# Reading a minibinder's interface with a holin

The surface this binder covers is a largely helical stretch of a holin from Caudoviricetes, where hydrophobic side chains lie among serines and threonines. A 78-residue minibinder meets it with its first two helices. All structures and outcomes here are computed predictions, with nothing measured experimentally.

Target sequence: MAQSKAQSLKETITNTGIGMVGSWLITMGCLQLFSTQVAIATSTTILCTVWSISRGYTVRRYFNKQAEKGEIK

Starting binder: DLSPDTNIDIAVLRAQLTIINKFFDDGRGDDKDAIMKSIFKAQVKIFKGIVDLMINGEELTEETINKVADKATEEVLN

Predicted complex (target, then binder):
């Protein structure tokens, strides 16, 4: 149970860190590419949403594989 | 059902947009370095707030995550 709680914390911290780095880089790129409030806000929203979906799927698949390996024993 | 990871992503995006919009509303939309520094500061504060919730055993819900993000945004903009 402490191990399961530690694993959940590790997953959340990892996802949060990766997501924030990606979001910051996307926003930096959008600020450099566009000059208007609407263009920056719209592009940031779209790209960060795509990033969030892609990251969530990839990280979830990674951790599901770890759980499957544990079950095979 | 929205996972805590999804709620965190949404809260971070809202924080970033709030900061961007505030700078433009204040006529500082061209100060891109200040915008990025403010967003970074907000992200650090949100990250620390999420970790604090987990250490204290508090549940990561839409409400608690949004509260952390909104506080971080307010602190950065004030």
């Amino acid at each position: 149970m402490a191990q399961s709680k530690a694993q959940s914390l590790k997953e959340t911290i990892t996802n949060t860190g990766i997501g924030m780095v990606g979001s910051w880089l996307i926003t930096m790129g959008c600020l450099q590419l566009f000059s208007t409030q609407v263009a920056i806000a719209t592009s940031t929203t779209i790209l960060c949403t795509v990033w969030s979906i892609s990251r969530g799927y990839t990280v979830r698949r990674y951790f599901n594989k770890q759980a499957e390996k544990g079950e095979i024993k | 059902d929205l996972s805590p990871d999804t709620n965190i992503d949404i809260a971070v995006l809202r924080a970033q947009l709030t900061i961007i919009n505030k700078f433009f509303d204040d006529g500082r939309g061209d100060d891109k370095d200040a915008i990025m520094k403010s967003i970074f500061k907000a992200q650090v504060k949100i990250f620390k707030g999420i970790v604090d919730l987990m250490i204290n055993g508090e549940e990561l819900t839409e409400e608690t995550i949004n509260k952390v993000a909104d506080k971080a945004t307010e602190e950065v903009l004030n």

Each candidate is made from the best design so far, the incumbent, and compared with it. Residues belong to the binder unless marked as the target's.

## Candidate 1

Q: Would the variant with Q16->L and K32->F be preferred over the starting design for engaging the target?

A: No, neither is predicted to bind better. On helix 1, L16 still touches target S23 but cannot keep glutamine's hydrogen bond to target T27, which I39 now contacts. On helix 2, F32 stays against target L31 but loses lysine's hydrogen bonds to the target backbone. New nonpolar contact may offset the lost bonds. The starting design remains the incumbent.

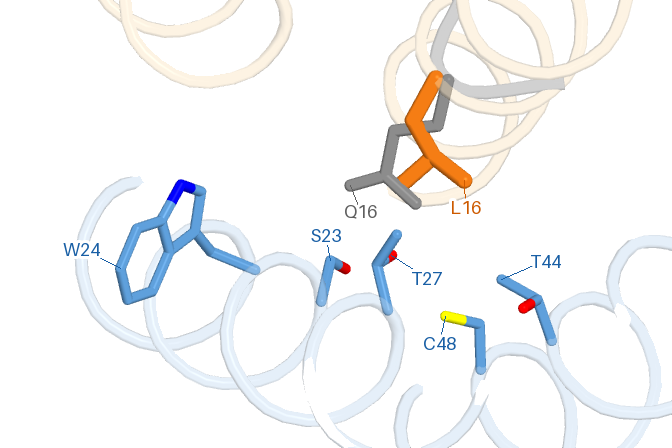
Q16->L near target S23, T27 and T44, with the old side chain gray, the new one orange and target residues blue. Here and below, any dashes link polar atoms that lie close in one sampled model; some don't hold up in repeat predictions, and the text doesn't count them.

## Candidate 2

Q: Weaker or stronger: the binder with I8->E, K32->M and I46->M?

A: Much weaker, by prediction. The variant cannot be placed reliably, so its contacts are unknown. Previously, I8 grazes target T16, K32 hydrogen-bonds to the backbone of target L31 and F34, and I46 rests on target M20. A new charge at the interface edge might be costly, but no mutation is isolated.

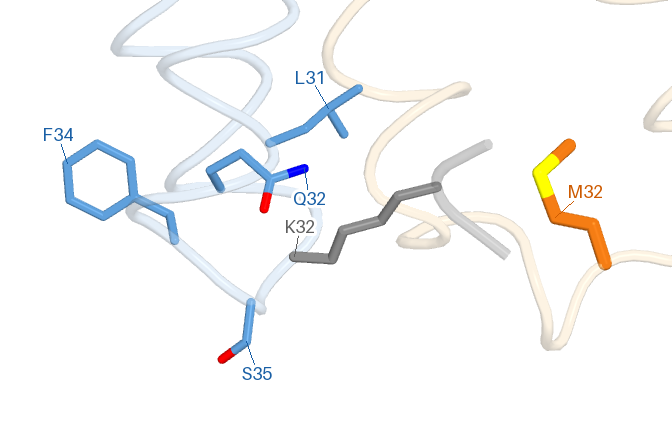
K32->M, overlaid on the earlier design's pose, near target L31, Q32, F34 and S35.

## Candidate 3

Q: Do Q16->M, F47->L and I55->E affect how the binder binds the target?

A: They seem to: predicted binding improves, and all three are carried forward. M16 touches target S23 but drops the hydrogen bond to target T27. On helix 2, the smaller L47 covers the same target I13, T16 and M20 as phenylalanine, and E55 brushes target K5 and L9. Q43 gains a hydrogen bond to target S23 and I39 reaches target T27, while M54 leaves target I13. Helix 2 may be seating more comfortably.

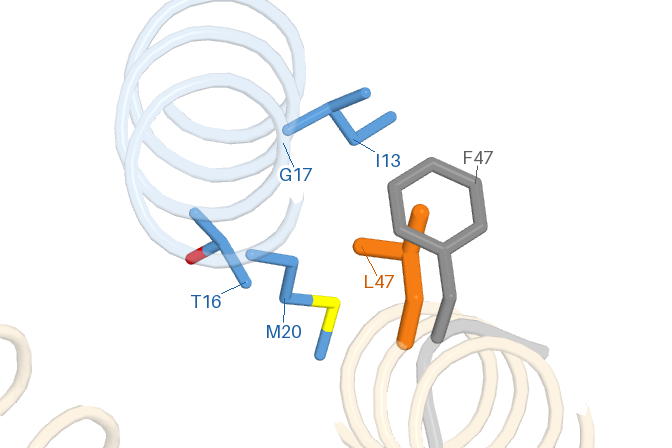
F47->L beside target I13, T16, G17 and M20.

## Candidate 4

Q: Is the variant with D5->A, M16->Q and M36->K a poorer binder than the incumbent?

A: Yes, it is predicted to be far poorer. A5 cannot hydrogen-bond to target N15, though Q16 bonds to target S23 and T27. On helix 2, K36 reaches target Q32 but abandons target W24 and T27, and I39 loses both as well. Charged lysine probably suits this largely nonpolar patch less than methionine does.

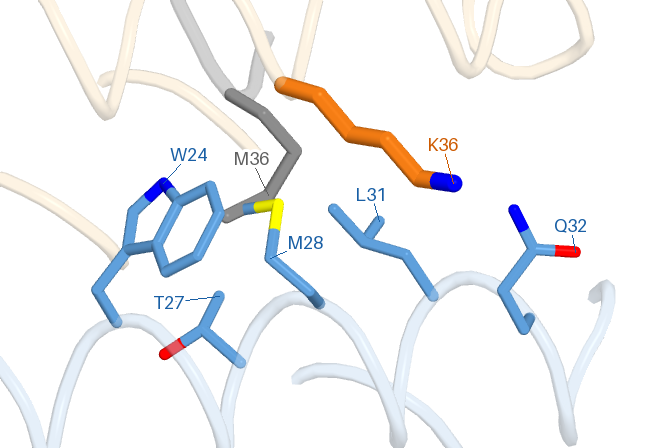
M36->K among target W24, T27, M28, L31 and Q32.

## Candidate 5

Q: Would dropping the variant with L13->K and M36->V mean missing a better binder?

A: No, drop it; modelled binding declines. On helix 1, K13 trades contact with target C48 for a hydrogen bond to target T49. The shorter V36 keeps target W24 and M28 but no longer reaches target T27 or L31, and Q43 loses its bond to target S23. Lost packing and a partly buried charge could both contribute.

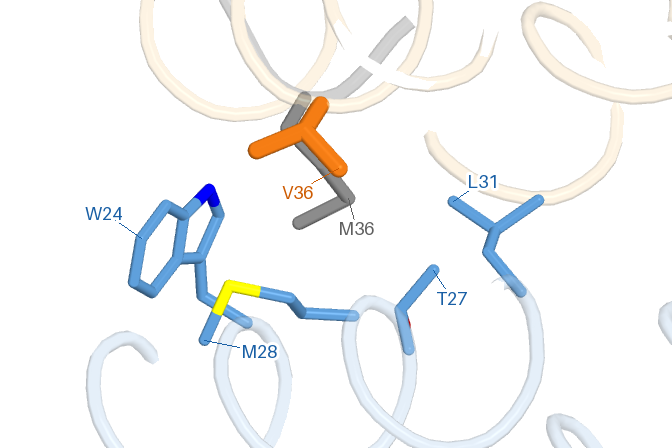
M36->V beside target W24, T27, M28 and L31.

## Candidate 6

Q: Would the variant with D9->W, K32->L and M36->I be preferred over the incumbent?

A: No, the incumbent is expected to bind far better. No trustworthy arrangement emerges for the variant. In the incumbent, D9 on helix 1 hydrogen-bonds to target S52 and forms a salt bridge with target R55. Bulky, neutral tryptophan cannot supply that charge pairing, although the two mutations beside target L31 may also matter.

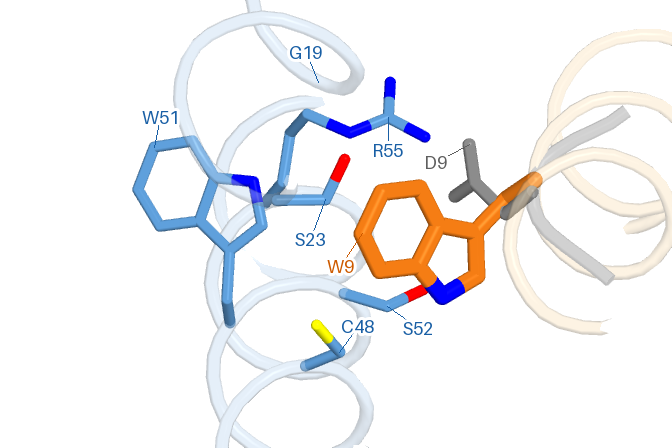
D9->W with target C48, W51, S52 and R55.

## Candidate 7

Q: Weaker or stronger: the binder with D1->S and D5->Y?

A: Stronger, as computed, so this becomes the incumbent. Where D5 hydrogen-bonds to target N15, Y5 lies against target T12 and N15 and hydrogen-bonds to that threonine's side chain and backbone. Tyrosine offers both a broad ring and a hydroxyl. At the chain's start, S1 gives up a salt bridge to target R60. Either mutation could account for the gain.

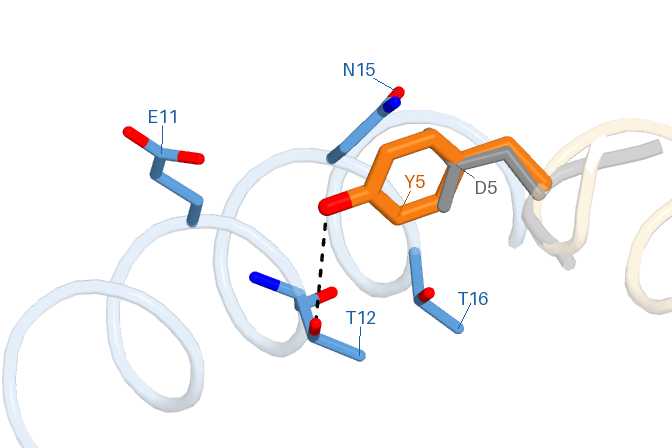
D5->Y beside target E11, T12, N15 and T16.

## Candidate 8

Q: Do L17->W, Q43->Y and I46->L affect binding?

A: They seem to: predicted binding weakens greatly. W17 leaves target A41 for target T45, and M16 shifts from target S23 to target T27 and T44. Y43 retains the hydrogen bond to target S23 but loses the one to the backbone of target M20, a residue L46 still touches. The two large rings may crowd the interface.

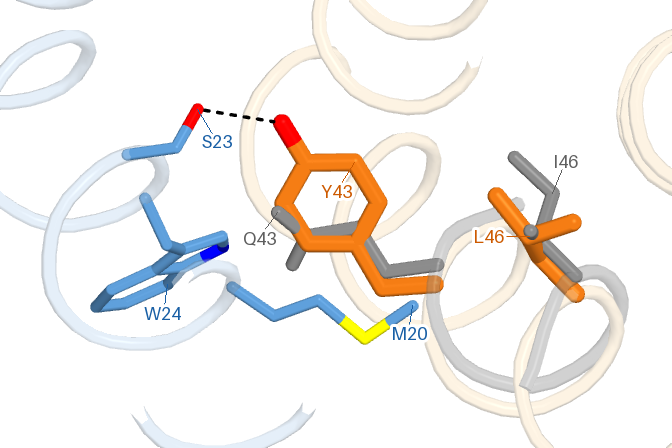
Q43->Y and I46->L near target M20, S23 and W24.

## Candidate 9

Q: Is the variant with D9->N, F24->Y and E55->D a poorer binder than the incumbent?

A: Yes, it is modelled as poorer. N9 keeps the hydrogen bond to target S52 but, being neutral, loses the salt bridge to target R55. Y24, late in helix 1, loses target T36, while D55 preserves a backbone hydrogen bond with target K5. The missing charge pair is a plausible cause, though it is not tested alone.

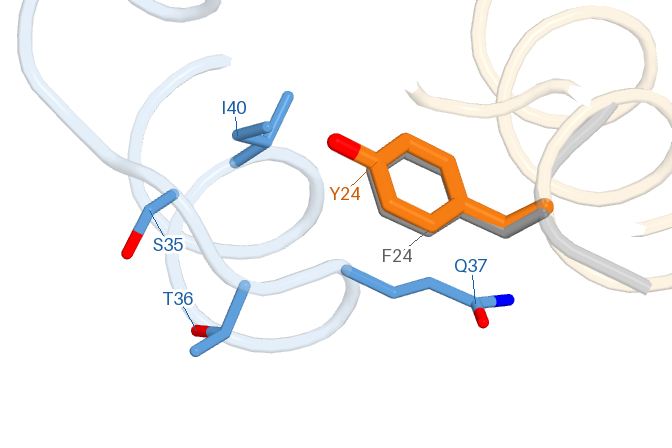
F24->Y beside target S35, T36, Q37 and I40.

## Candidate 10

Q: Would discarding the variant with Y5->D, L17->V and F24->V mean missing a better binder?

A: No, computed binding declines sharply. D5 returns to hydrogen-bonding target N15 and lets go of target T12. V17 loses target A41 and only skims target T45, while V24 keeps target Q37 but not target T36 or I40. The valines are probably too short to maintain helix 1's packing.

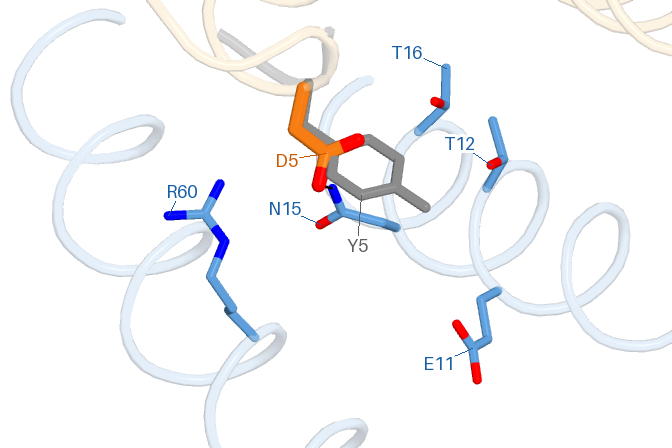
Y5->D with target E11, T12, N15, T16 and R60.

## Candidate 11

Q: Would the variant with R28->K and E74->D be preferred over the incumbent?

A: No, predicted binding is about equal, and the incumbent stays. Position 28 lies in a loop and position 74 on helix 3, and neither makes lasting contact with the target before or after. Both swaps also preserve charge, which fits the lack of effect.

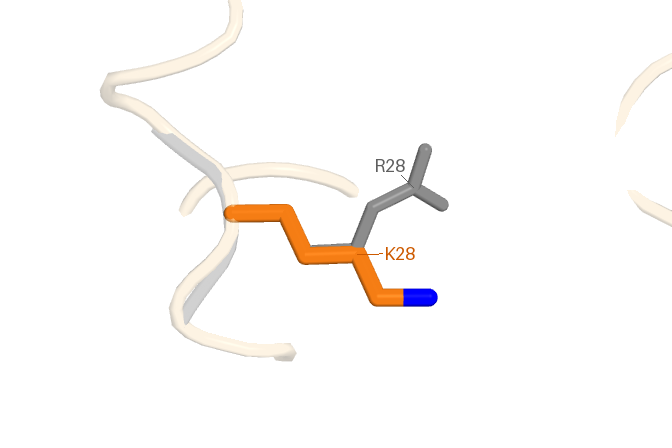
R28->K, with no target residue near enough to draw.

## Candidate 12

Q: Weaker or stronger: the binder with Y5->D, M16->Q and E55->I?

A: Neither, by prediction, so these reversions are not adopted. D5 loses target T12 but bonds to target N15, Q16 regains its bond to target T27, and L17 adds contact with target T44. I55 keeps the backbone bond with target K5, which needs no particular side chain. This candidate differs from the start only by D1->S and F47->L, suggesting that those two together can deliver much of the gain so far.

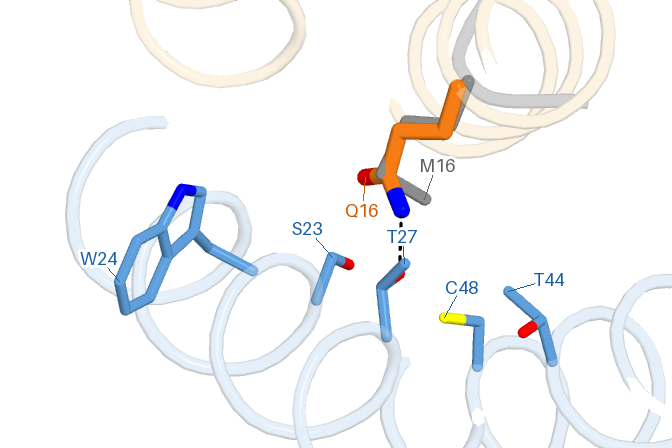
M16->Q near target S23, W24, T27, T44 and C48.

## Candidate 13

Q: Do F24->T and I35->M affect binding?

A: Apparently so: modelled binding weakens. T24 touches target Q37 but loses target T36 and I40, whereas M35 on helix 2 meets target L31 as isoleucine does. Removing the aromatic ring looks the likelier cause.

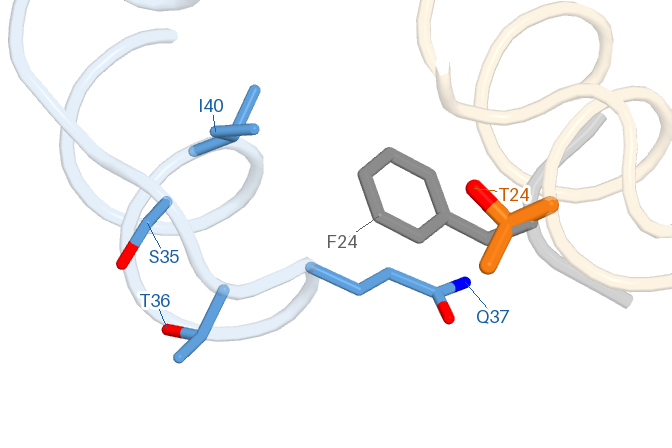
F24->T beside target S35, T36, Q37 and I40.

## Candidate 14

Q: Is the variant with V12->L, F24->L and I35->F a poorer binder than the incumbent?

A: Yes, far poorer in the prediction, which yields no dependable binding geometry. In the incumbent, V12 lightly touches target M20 and S23, I35 meets target L31, and F24 covers target T36, Q37 and I40. Enlarging the first two while shrinking the third may spoil the fit, but there are no new contacts to confirm this.

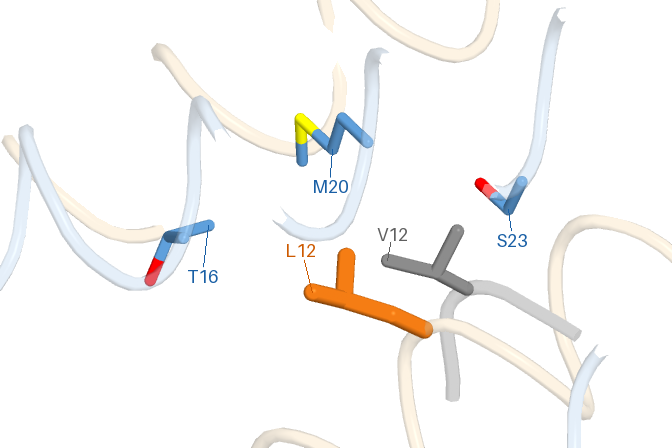
V12->L, overlaid on the earlier design's pose, near target T16, M20 and S23.

## Candidate 15

Q: Would leaving out the variant with Y5->A, M36->K and M54->A mean missing a better binder?

A: No, binding is expected to decline. A5 loses target T12, and K36 and I39 again part from target W24. Late in helix 2, A54 keeps target L9 but falls short of target S8 and T12. Packing thins at every mutated site, so the cost may be shared.

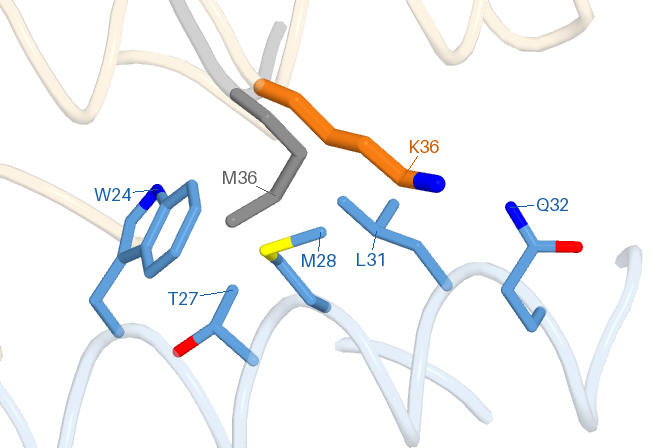
M36->K with target W24, T27, M28, L31 and Q32.

## Candidate 16

Q: Would the variant with M36->F and F40->L be preferred over the incumbent?

A: No, the incumbent is predicted to bind much better. F36 retains most of methionine's partners but loses target T27. L40 engages target W24 more fully than F40 does, while Q43 loses that contact. A rigid ring may fit poorly at position 36, but these modest changes do not explain so large a drop.

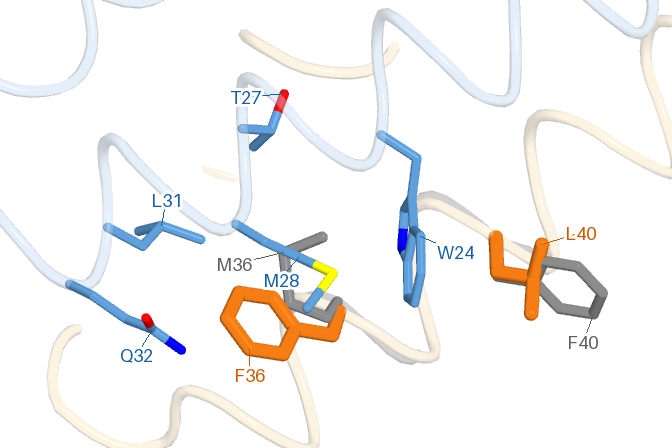
M36->F and F40->L near target W24, T27, M28, L31 and Q32.

## Candidate 17

Q: Weaker or stronger: the binder with L2->P, P4->A and F40->Y?

A: Stronger, as modelled, and all three are kept. Positions 2 and 4, at the start of helix 1, have no persistent target contact in either design, and Y40 only grazes target W24, as F40 does. The contacts do not explain the gain. Moving the proline earlier might help the helix begin cleanly.

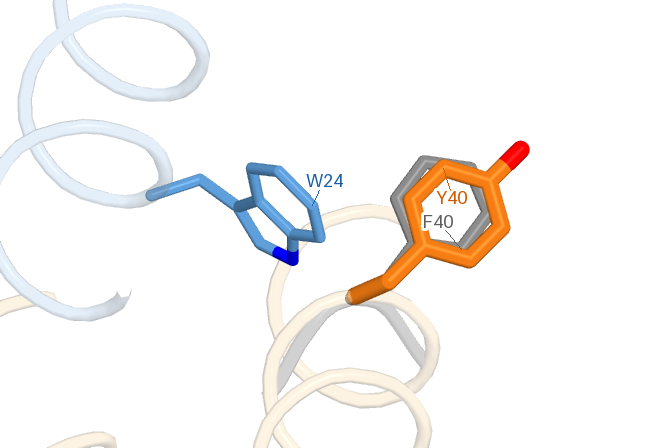
F40->Y beside target W24.

## What this target wants from a binder

Candidate 17 is the best design overall, predicted to bind far better than the start, with a confidently modelled interface. It carries D1->S, L2->P, P4->A, D5->Y, Q16->M, F40->Y, F47->L and I55->E.

Final binder: SPSAYTNIDIAVLRAMLTIINKFFDDGRGDDKDAIMKSIYKAQVKILKGIVDLMENGEELTEETINKVADKATEEVLN

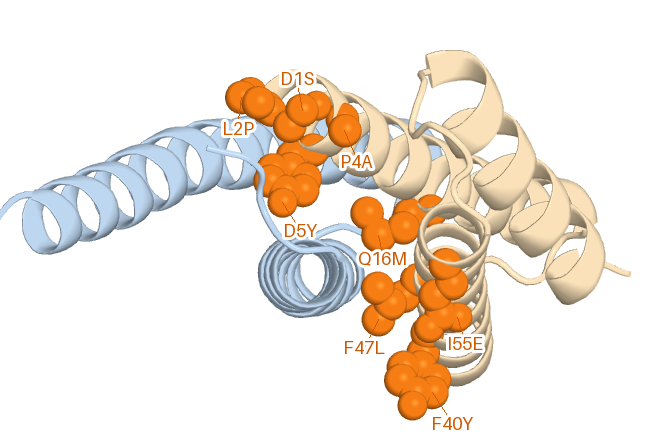
The whole final complex, with the target pale blue, the binder pale orange and side chains that differ from the start as orange spheres.

Every candidate combines mutations, so preferences at single positions are inferences. On helix 1, the predictions favor an acidic D9 facing target S52 and R55, leucines at 13 and 17 against target T45, C48 and A41, and phenylalanine at 24 across target T36, Q37 and I40.

On helix 2, they favor flexible, nonpolar M36 over target W24, T27, M28 and L31; every candidate replacing it fares worse. They also favor a hydrogen-bonding Q43 at target M20 and S23, followed by hydrophobic I46, L47 and M54 along the target helix from M20 back to S8.

Positions 16 and 55 appear more tolerant, and position 5 accepts tyrosine or aspartate. The predictions argue against removing the charge at 9, putting lysine at 13 or 36, shrinking 24, or adding large rings at 17, 35 and 43.